The target was large ribosomal subunit protein uL22 from bacteria: MEVRAIYKMARISPFKSRDVARSIKGMDARDAFNVLAFYPKKAARLIRKTLGSAIANAENNHNLRAQDLYVKGVFVDEGPKFRRYQPKARGSAGIIRKRTAHICVVLDEKENKS

The starting binder was an antibody Fv, with one heavy and one light variable domain: VH: QVQLQESGPGLVKPSETLSLTCTVSGFSVSDYEWHWVRQAPGKGLEWLGVIQDDGNTNYNTPFTSRLTISVDTSKNQFSLKLSSVTAADTAVYYCARESLLGFEHWGQGTLVTVSS VL: EIVLTQSPDFQSVTPKEKVTITCRASQSNGGPIHWYQQKPDQSPKLLIKHTSYRASGIPSRFSGSGSGTDFTLTINSLEAEDAATYYCQQTLNLRGTFGQGTKLEIK

Co-folded model of the target and the binder:
């Protein structure tokens, strides 16, 4: 049984989020949650929050045990870019774009219960 | 996937500045944390420093007075400058991208010889 | 500064034997270890991430363990292709410190 959670409009590049996604894919859900806490990177914190929501959804809404779950995948879709006005040092002004991402954590039951 | 390519002069005179560039393909240089690592002939890996996506840097202690790491977002590159080189700075220089759990992507390395 | 000290510096081993390589951190606050394999004239290749998790595509004969200051890379049933130099690394606190390396030769 798959269980998921989504964090929409995260203020982070999709590419950074995908590096974290690849690093934890296939891990036990609780192990991934604890490993992500070790690294003080924004993508790790956002994915950890989303992973925590997926675990809680599995436990509270589907009566699954966290120990029986693994990270099936973390999927990252590009969100809208925010336009941001940033003054430049010589009195001119520029527009910069800040990237966003939609982060989906998918958990599944382990095939092997040993 | 991600490709990293080191480039720069292969020969540098003592007391001059060693300057290398890492060209990044497939991703924006401003989205990741980038490292320089070197390896003297027959020796082990020596970490030099890192630049974060916000431009913040951290350098290995022996290099803090000589090392500068910088980013050029318009060329999708990051660079190393090491001043006042000696023969001890002869090495293969690698650029690497930090993933969450270690350095998963490395350049092929470029040999720089400091000729005294 | 944290120093990583590997043991042994080099070892000659018969194929199919078990090999254990250690990495000792001078302080306990450096966090987990990453392990790399480097063959001659090649870039390092990530083997083990966060002490015990194999990187993608790494054979199951490679395993890692440890905590605090003492960490271990184990190669169960060595193959000829495992002749290489192995490095441990810590990356916490915006660093990338490497151990001095362990060279394995296969007979």
């Amino acid at each position: 049984m798959e269980v998921r959670a989504i964090y929409k409009m995260a203020r982070i590049s999709p590419f950074k989020s995908r590096d974290v996604a690849r690093s934890i894919k296939g891990m036990d859900a609780r192990d991934a949650f604890n490993v992500l806490a070790f690294y003080p990177k924004k993508a790790a914190r956002l994915i950890r929050k989303t992973l925590g929501s997926a675990i809680a959804n599995a436990e509270n809404n589907h009566n699954l045990r966290a120990q029986d779950l693994y990270v099936k995948g973390v999927f990252v879709d590009e969100g809208p870019k925010f336009r941001r006005y940033q003054p430049k040092a010589r009195g001119s002004a520029g527009i910069i774009r800040k990237r966003t991402a939609h982060i989906c954590v998918v958990l599944d039951e382990k095939e092997n219960k040993s | 996937q991600v490709q990293l390519q080191e480039s720069g002069p292969g020969l540098v005179k003592p007391s001059e500045t060693l300057s290398l560039t890492c060209t990044v393909s497939g991703f924006s240089v401003s989205d990741y944390e980038w490292h320089w690592v070197r390896q003297a002939p027959g020796k082990g890996l020596e970490w030099l420093g890192v630049i974060q996506d916000d431009g913040n840097t951290n350098y290995n202690t022996p290099f803090t007075s000589r090392l500068t790491i910088s980013v050029d977002t318009s060329k999708n590159q990051f660079s190393l400058k090491l001043s006042s080189v000696t023969a001890a700075d002869t090495a293969v220089y690698y650029c690497a991208r930090e993933s969450l759990l270690g350095f998963e992507h490395w350049g092929q390395g470029t040999l720089v010889t400091v000729s005294s | 500064e944290i120093v990583l000290t590997q043991s042994p510096d080099f070892q000659s081993v018969t194929p199919k034997e078990k090999v254990t390589i250690t990495c000792r951190a001078s302080q306990s606050n450096g966090g987990p270890i990453h392990w790399y394999q480097q063959k001659p004239d090649q870039s390092p290749k990530l083997l083990i991430k966060h002490t015990s998790y194999r990187a993608s595509g790494i054979p199951s004969r490679f395993s890692g363990s440890g905590s605090g200051t003492d960490f271990t890379l184990t190669i169960n049933s060595l193959e000829a292709e495992d002749a290489a130099t192995y490095y441990c690394q810590q990356t916490l606190n915006l660093r990338g410190t490497f151990g001095q390396g362990t060279k394995l030769e296969i007979k």

The site lay across two helical stretches of the target and their adjoining loops. Met27, Val35, Phe38 and Tyr39 offered hydrophobic surface, alongside polar Ser23 and charged Lys16, Asp19, Arg22, Asp31 and Lys41. Binder residues are marked heavy or light throughout, and unmarked residues belong to the target. Numbering runs sequentially along each chain.

Nothing was measured in a laboratory: every structure and outcome here was a computed prediction.

## Candidate 1: heavy p.Glu104Met and light p.Lys49Leu

In the starting design, which served as the first running best, heavy Glu104 in CDR-H3 formed a salt bridge with Arg22. Light Lys49, a framework residue, hydrogen-bonded to the backbone of Ser23. According to the prediction, the double mutant bound worse than the running best. It could not be placed reliably on the target. Two polar links had been traded for nonpolar side chains, and either loss might have been responsible.

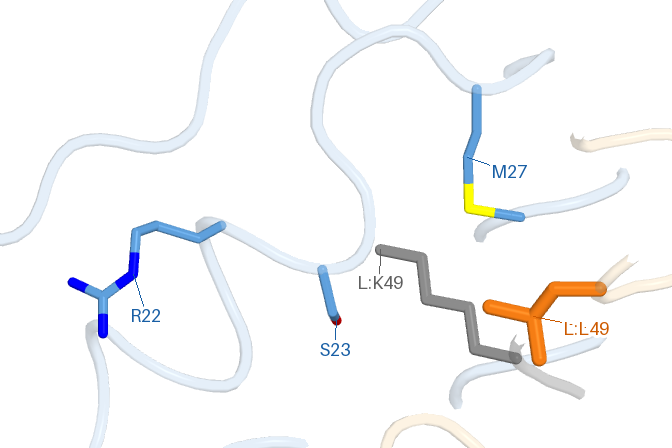
Light p.Lys49Leu is shown near Arg22, Ser23 and Met27, with the old side chain gray, the new one orange and target residues blue. The close-ups each come from a single predicted structure, whose polar contacts are dashed; the text follows the consensus of the predictions, so the two can differ.

## Candidate 2: heavy p.Glu98Leu and light p.Gly31Ala

Heavy Glu98 in CDR-H3 made a salt bridge with Lys41, while light Gly31 in CDR-L1 had no consistent contact. Following these mutations, the target was expected to be bound better, and the candidate became the running best.

Heavy Leu98 only grazed Tyr39, and light Ala31 packed against Phe38. The binder also shifted: heavy Glu33 gained a hydrogen bond to Tyr39 and packing against Lys41, and heavy Gln52 gained a hydrogen bond to Lys41. Some CDR-H3 packing and the light Lys49 hydrogen bond disappeared. The added methyl group or the new seating may have helped, but the two mutations could not be judged separately.

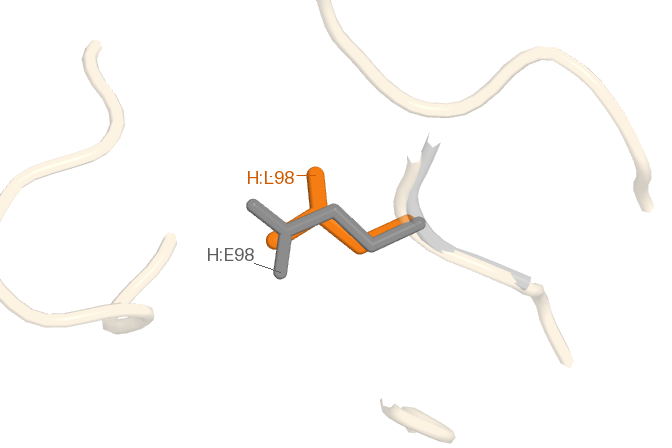
Heavy p.Glu98Leu is shown with the old binder laid onto the new pose.

## Candidate 3: heavy p.Leu100Lys and light p.Tyr53Leu

Heavy Leu100 in CDR-H3 sat against Ser23, Val35, Leu36 and Tyr39. Light Tyr53 in CDR-L2 rested on Met27 and Asp31, hydrogen-bonding to Asp31 and the Asp28 backbone. Swapped into the running best, the pair severely impaired predicted binding. No dependable pose emerged. Likely causes were a charge placed among largely hydrophobic neighbours and the loss of the tyrosine's hydrogen bonds.

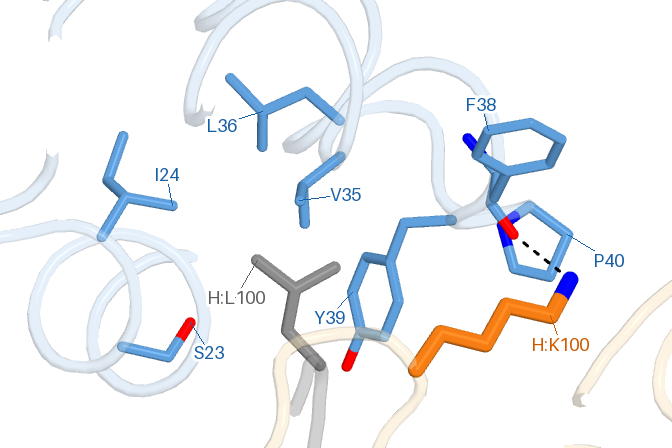
Heavy p.Leu100Lys is shown among Ser23, Val35, Leu36 and Tyr39.

## Candidate 4: heavy p.Leu100Gln and light p.Tyr53Phe

The same two residues changed, the heavy leucine beside Val35 to a neutral amide and the light tyrosine bonded to Asp31 to a ring without a hydroxyl. In the model, this variant looked like a far worse binder than the running best. Its placement was uncertain. Avoiding a charge and keeping the ring had not been enough, perhaps because burying an amide is also costly, or because the hydroxyl mattered.

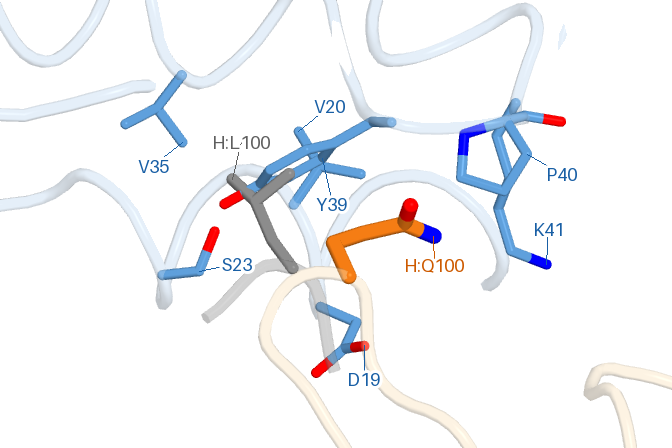
Heavy p.Leu100Gln is shown with Val20, Ser23, Val35 and Tyr39.

## Candidate 5: heavy p.Asp31Gly and p.Tyr32Lys

In CDR-H1, heavy Asp31 brushed Phe15 and Lys16, and heavy Tyr32 packed against Phe15 and Asp19. The prediction had this variant binding worse than the running best. Heavy Gly31 made a backbone hydrogen bond to Lys41, but heavy Gln52 lost its own bond there, and heavy Lys32 scarcely reached Phe15 and Asp19. A flexible lysine was probably a poor substitute for a broad ring, although the glycine could also have loosened the loop.

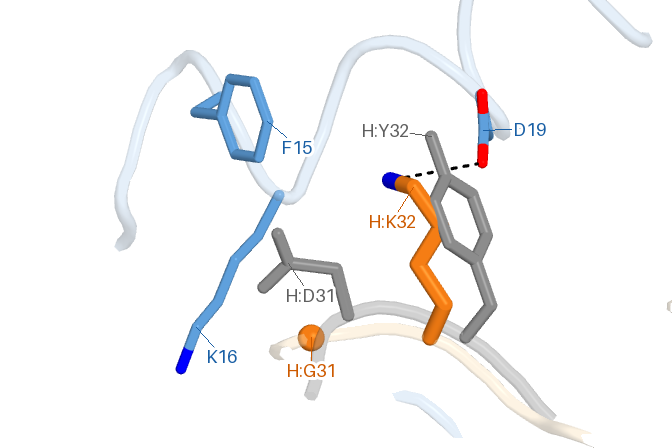
Heavy p.Tyr32Lys and p.Asp31Gly are shown beside Phe15, Lys16 and Asp19.

## Candidate 6: light p.Tyr53Ile

Light Tyr53, with its contacts to Met27, Asp28 and Asp31, was changed alone. After this mutation, the target was predicted to be bound less well than by the running best. Isoleucine still packed against Met27 but made neither hydrogen bond, and light His50 lost its contact with Met27. Hydrophobic bulk apparently did only part of the tyrosine's job.

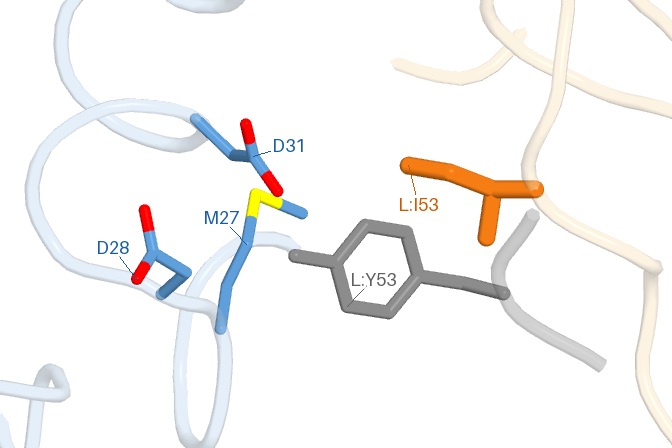
Light p.Tyr53Ile is shown with the target's Met27, Asp28 and Asp31.

## Candidate 7: heavy p.Glu104Gln and light p.Tyr53Val

Heavy Glu104 paired with Arg22, and light Tyr53 spanned Met27, Asp28 and Asp31. Introduced into the running best, these mutations sharply weakened computed binding. The complex had no trustworthy arrangement. Glutamine cannot form a salt bridge and valine is short and nonpolar, so two separate attachments may have failed together.

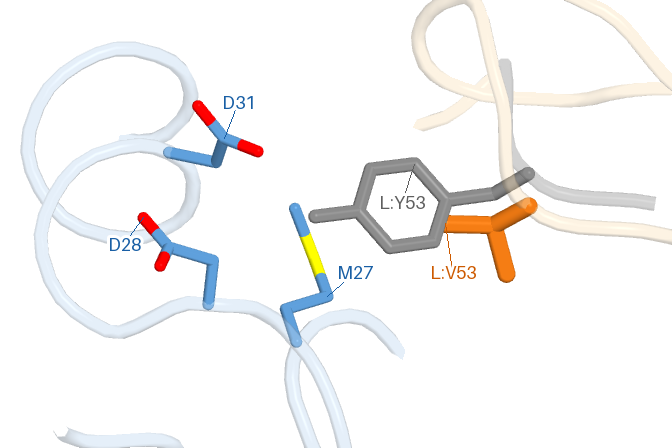
Light p.Tyr53Val is shown facing the target's Met27, Asp28 and Asp31.

## Candidate 8: light p.Tyr53His and p.Leu92Thr

Light Tyr53 hydrogen-bonded to Asp28 and Asp31, whereas light Leu92 in CDR-L3 only skimmed Phe38. As modelled, the variant looked like a worse binder than the running best. Light His53 made just marginal contact with Asp31, and light Thr92 had no steady partner. Histidine's shorter reach was a plausible cause, though the threonine may have contributed.

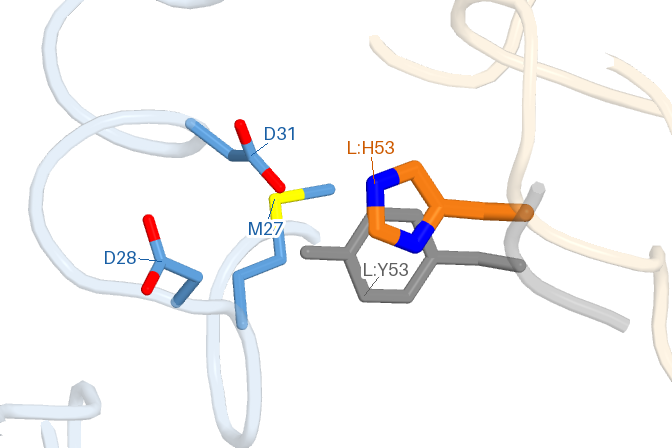
Light p.Tyr53His is shown next to the target's Met27, Asp28 and Asp31.

## Candidate 9: heavy p.Ser99Gln

Heavy Ser99 in CDR-H3 lay just within reach of Asp19 and Ser23. According to the prediction, the glutamine variant bound better, and it became the running best. Heavy Gln99 touched the same residues just as lightly. Heavy Leu101 exchanged Ser23 for Met27, which light His50 ceased to contact. These small rearrangements did not clearly explain the gain.

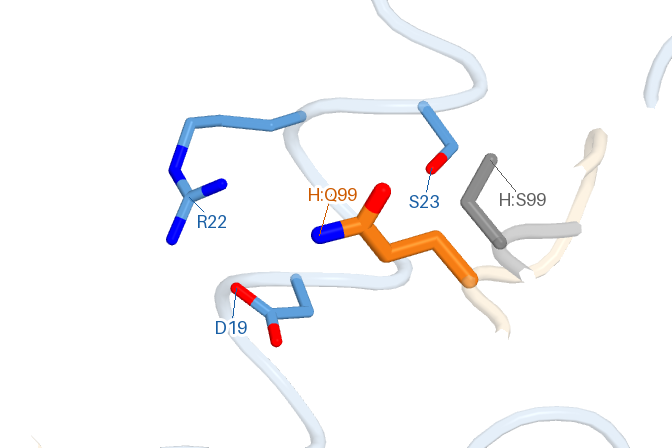
Heavy p.Ser99Gln is shown near Asp19, Arg22 and Ser23.

## Candidate 10: light p.Tyr53Arg and p.Asn93Ile

Light Tyr53 now rested on Met27 and hydrogen-bonded to Asp31, while light Asn93 in CDR-L3 grazed Phe38 and Pro40. Following both mutations, the target was expected to be bound far worse than by the running best. No reliable pose was found. Arginine might seem a natural partner for the target's Asp31, but charge may not have compensated for a missing rigid ring. The isoleucine's share was unknown.

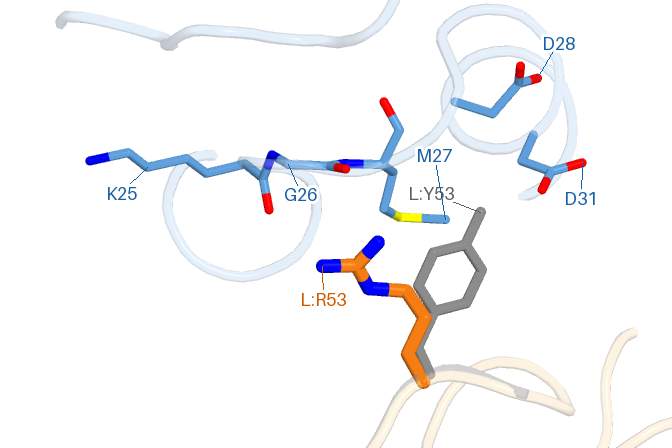
Light p.Tyr53Arg, laid onto the earlier design's pose, is shown with the target's Met27, Asp28 and Asp31.

## Candidate 11: heavy p.Glu33Ile

Heavy Glu33 in CDR-H1 hydrogen-bonded to Tyr39 and lay against Lys41, forming a salt bridge. Swapped into the running best, isoleucine impaired predicted binding. It packed against both residues, and heavy Leu98 gained packing on Tyr39, but the glutamate's polar bonds were gone. So were the links from heavy Gln52 to Lys41 and from heavy Asp53 to Lys16. Extra packing seemingly could not replace this polar network.

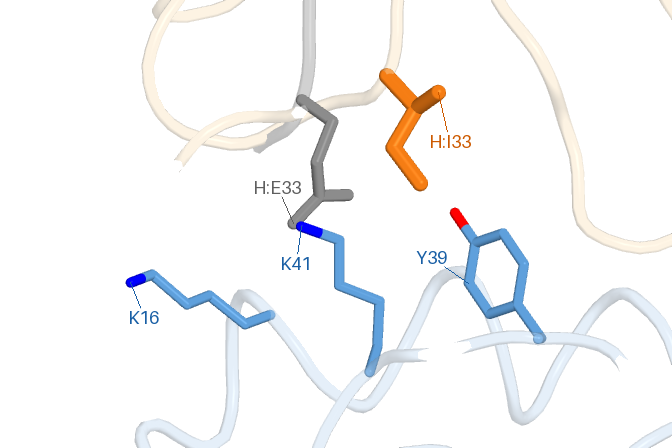
Heavy p.Glu33Ile is shown with Lys16, Tyr39 and Lys41.

## Candidate 12: heavy p.Gln52Asp and p.Gly102Asn

Heavy Gln52 in CDR-H2 hydrogen-bonded to Lys41, and heavy Gly102 in CDR-H3 had no regular target contact. The computed variant looked like a better binder, and both mutations entered the running best.

Heavy Asp52 packed against Lys41 and formed a salt bridge, while heavy Asn102 still lacked a steady partner. Elsewhere, heavy Gln99 gained a hydrogen bond to Ser23, heavy Glu33 packed against Tyr39, and heavy Leu101 traded Met27 for Phe38, which light Pro32 released. Pairing a negative charge with the lysine was the simplest explanation, but an effect of the asparagine on loop shape could not be excluded.

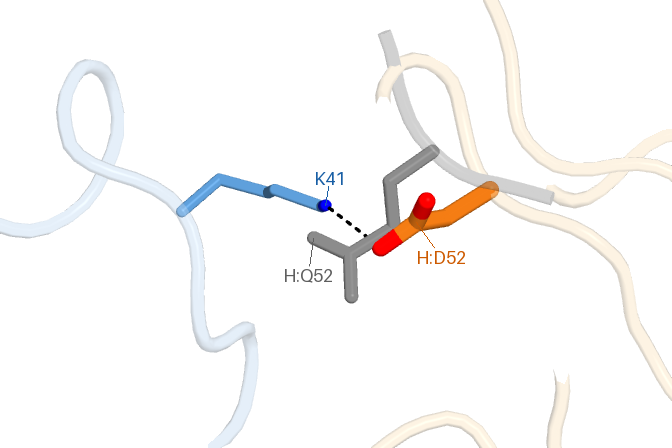
Heavy p.Gln52Asp is shown beside Lys41.

## Candidate 13: heavy p.Leu100Tyr

Heavy Leu100 now nestled among Ser23, Val35 and Tyr39. By prediction, the tyrosine variant bound far worse than the running best. Heavy Tyr100 hydrogen-bonded to the side chain and backbone of Asp19, yet neither it nor heavy Leu101 packed against Val35, and heavy Gln99 lost its bond to Ser23. The larger ring probably disturbed the loop's fit more than its new bonds could repay.

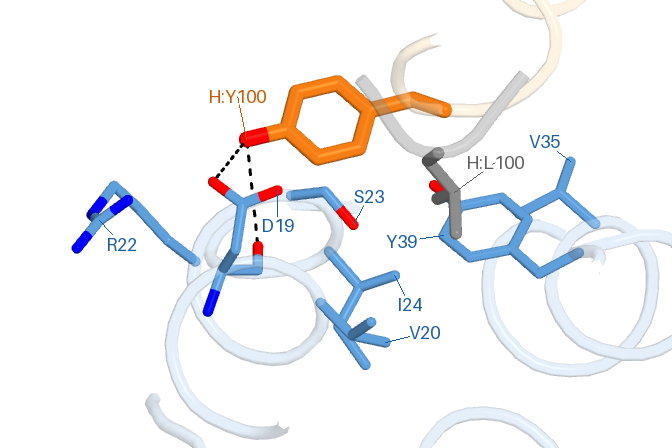
Heavy p.Leu100Tyr is shown among Asp19, Ser23, Val35 and Tyr39.

## Candidate 14: heavy p.Leu98Ile and light p.Tyr53His

Heavy Leu98 brushed Tyr39, and light Tyr53 packed against Met27 and Asp31 while bonding to Asp31 and the Asp28 backbone. With these mutations, the target was predicted to be bound worse than by the running best. Heavy Ile98 made no lasting contact. Light His53 kept the Met27 packing and the Asp31 hydrogen bond but missed Asp28, again suggesting insufficient reach, although histidine was never tested alone.

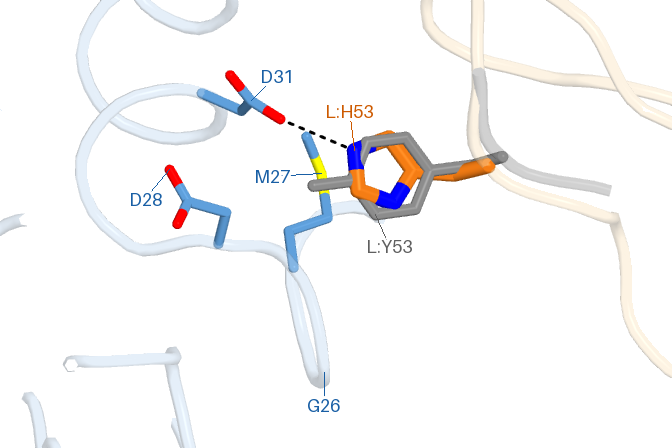
Light p.Tyr53His is shown with the target's Gly26, Met27, Asp28 and Asp31.

## Candidate 15: heavy p.Leu100Trp

Heavy Leu100, between Ser23, Val35 and Tyr39, gave way to the largest side chain. Placed in the running best, tryptophan greatly impaired modelled binding. It kept those contacts and added Val20 and Leu36. However, heavy Asp52 lost its salt bridge to Lys41, heavy Gln99 its bond to Ser23, and heavy Glu33 its packing on Tyr39. The bulk likely pushed neighbouring residues out of position.

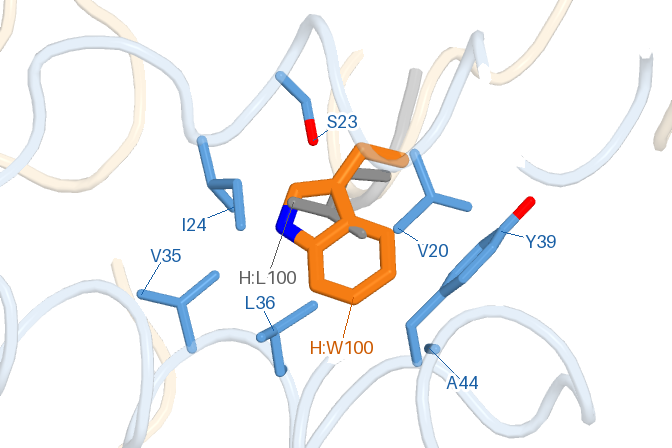
Heavy p.Leu100Trp is shown among Val20, Ser23, Val35, Leu36 and Tyr39.

## Candidate 16: heavy p.Glu33Tyr

Heavy Glu33 hydrogen-bonded to Tyr39 and packed against both Tyr39 and Lys41. In the prediction, the tyrosine variant looked like a worse binder than the running best. Heavy Tyr33 retained only the Tyr39 packing, heavy Asp52 lost its salt bridge to Lys41, and light Leu94 lost contact with Tyr39. As with isoleucine, an uncharged replacement appeared to unsettle the network around Lys41.

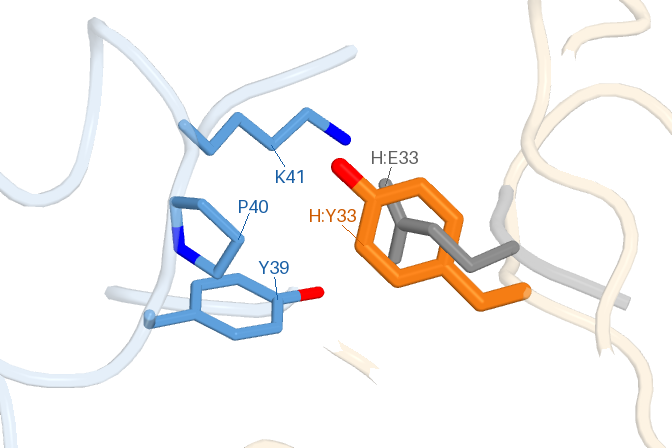
Heavy p.Glu33Tyr is shown beside Tyr39, Pro40 and Lys41.

Candidate 12 ranked highest overall, with a confidently modelled interface and far better predicted binding than the start. It carried heavy p.Gln52Asp, p.Glu98Leu, p.Ser99Gln and p.Gly102Asn, together with light p.Gly31Ala.

Its sequence was: VH: QVQLQESGPGLVKPSETLSLTCTVSGFSVSDYEWHWVRQAPGKGLEWLGVIDDDGNTNYNTPFTSRLTISVDTSKNQFSLKLSSVTAADTAVYYCARLQLLNFEHWGQGTLVTVSS VL: EIVLTQSPDFQSVTPKEKVTITCRASQSNGAPIHWYQQKPDQSPKLLIKHTSYRASGIPSRFSGSGSGTDFTLTINSLEAEDAATYYCQQTLNLRGTFGQGTKLEIK

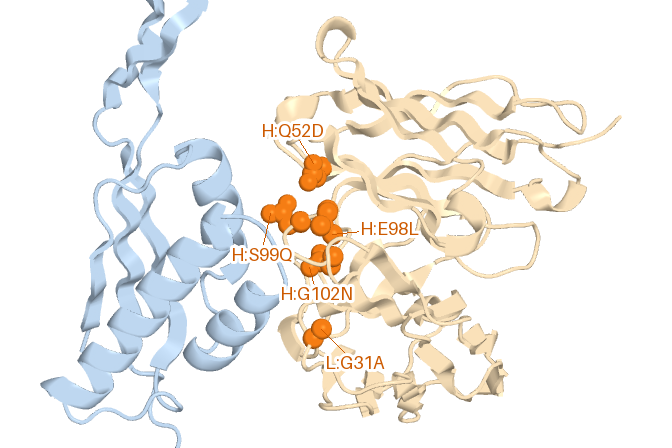
The final complex is shown with the target pale blue, the binder pale orange and side chains that differ from the start as orange spheres.

For this target, the predictions favored a close-fitting hydrophobic centre with polar anchors around it. Heavy Leu100 and Leu101 together covered Val35, Phe38 and Tyr39, supported by light Ala31, Pro32, His50, Leu92 and Leu94. At heavy position 100, the predictions preferred a medium aliphatic side chain: large aromatics did far worse on their own, as did the double mutants carrying lysine or glutamine.

At light position 53 they favored tyrosine, whose ring lay on Met27 while it bonded to Asp31 and the Asp28 backbone. Every candidate that replaced it ranked lower. Toward Lys41 and Lys16 they favored the acidic cluster of heavy Glu33, Asp52 and Asp53, and toward Asp19 and Ser23 the amide of heavy Gln99. Heavy Tyr32 and Glu104 also seemed worth keeping, though each was changed only alongside another residue. Above all, the predictions argued against gaining packing or hydrogen bonds at one position at the cost of the contacts around it.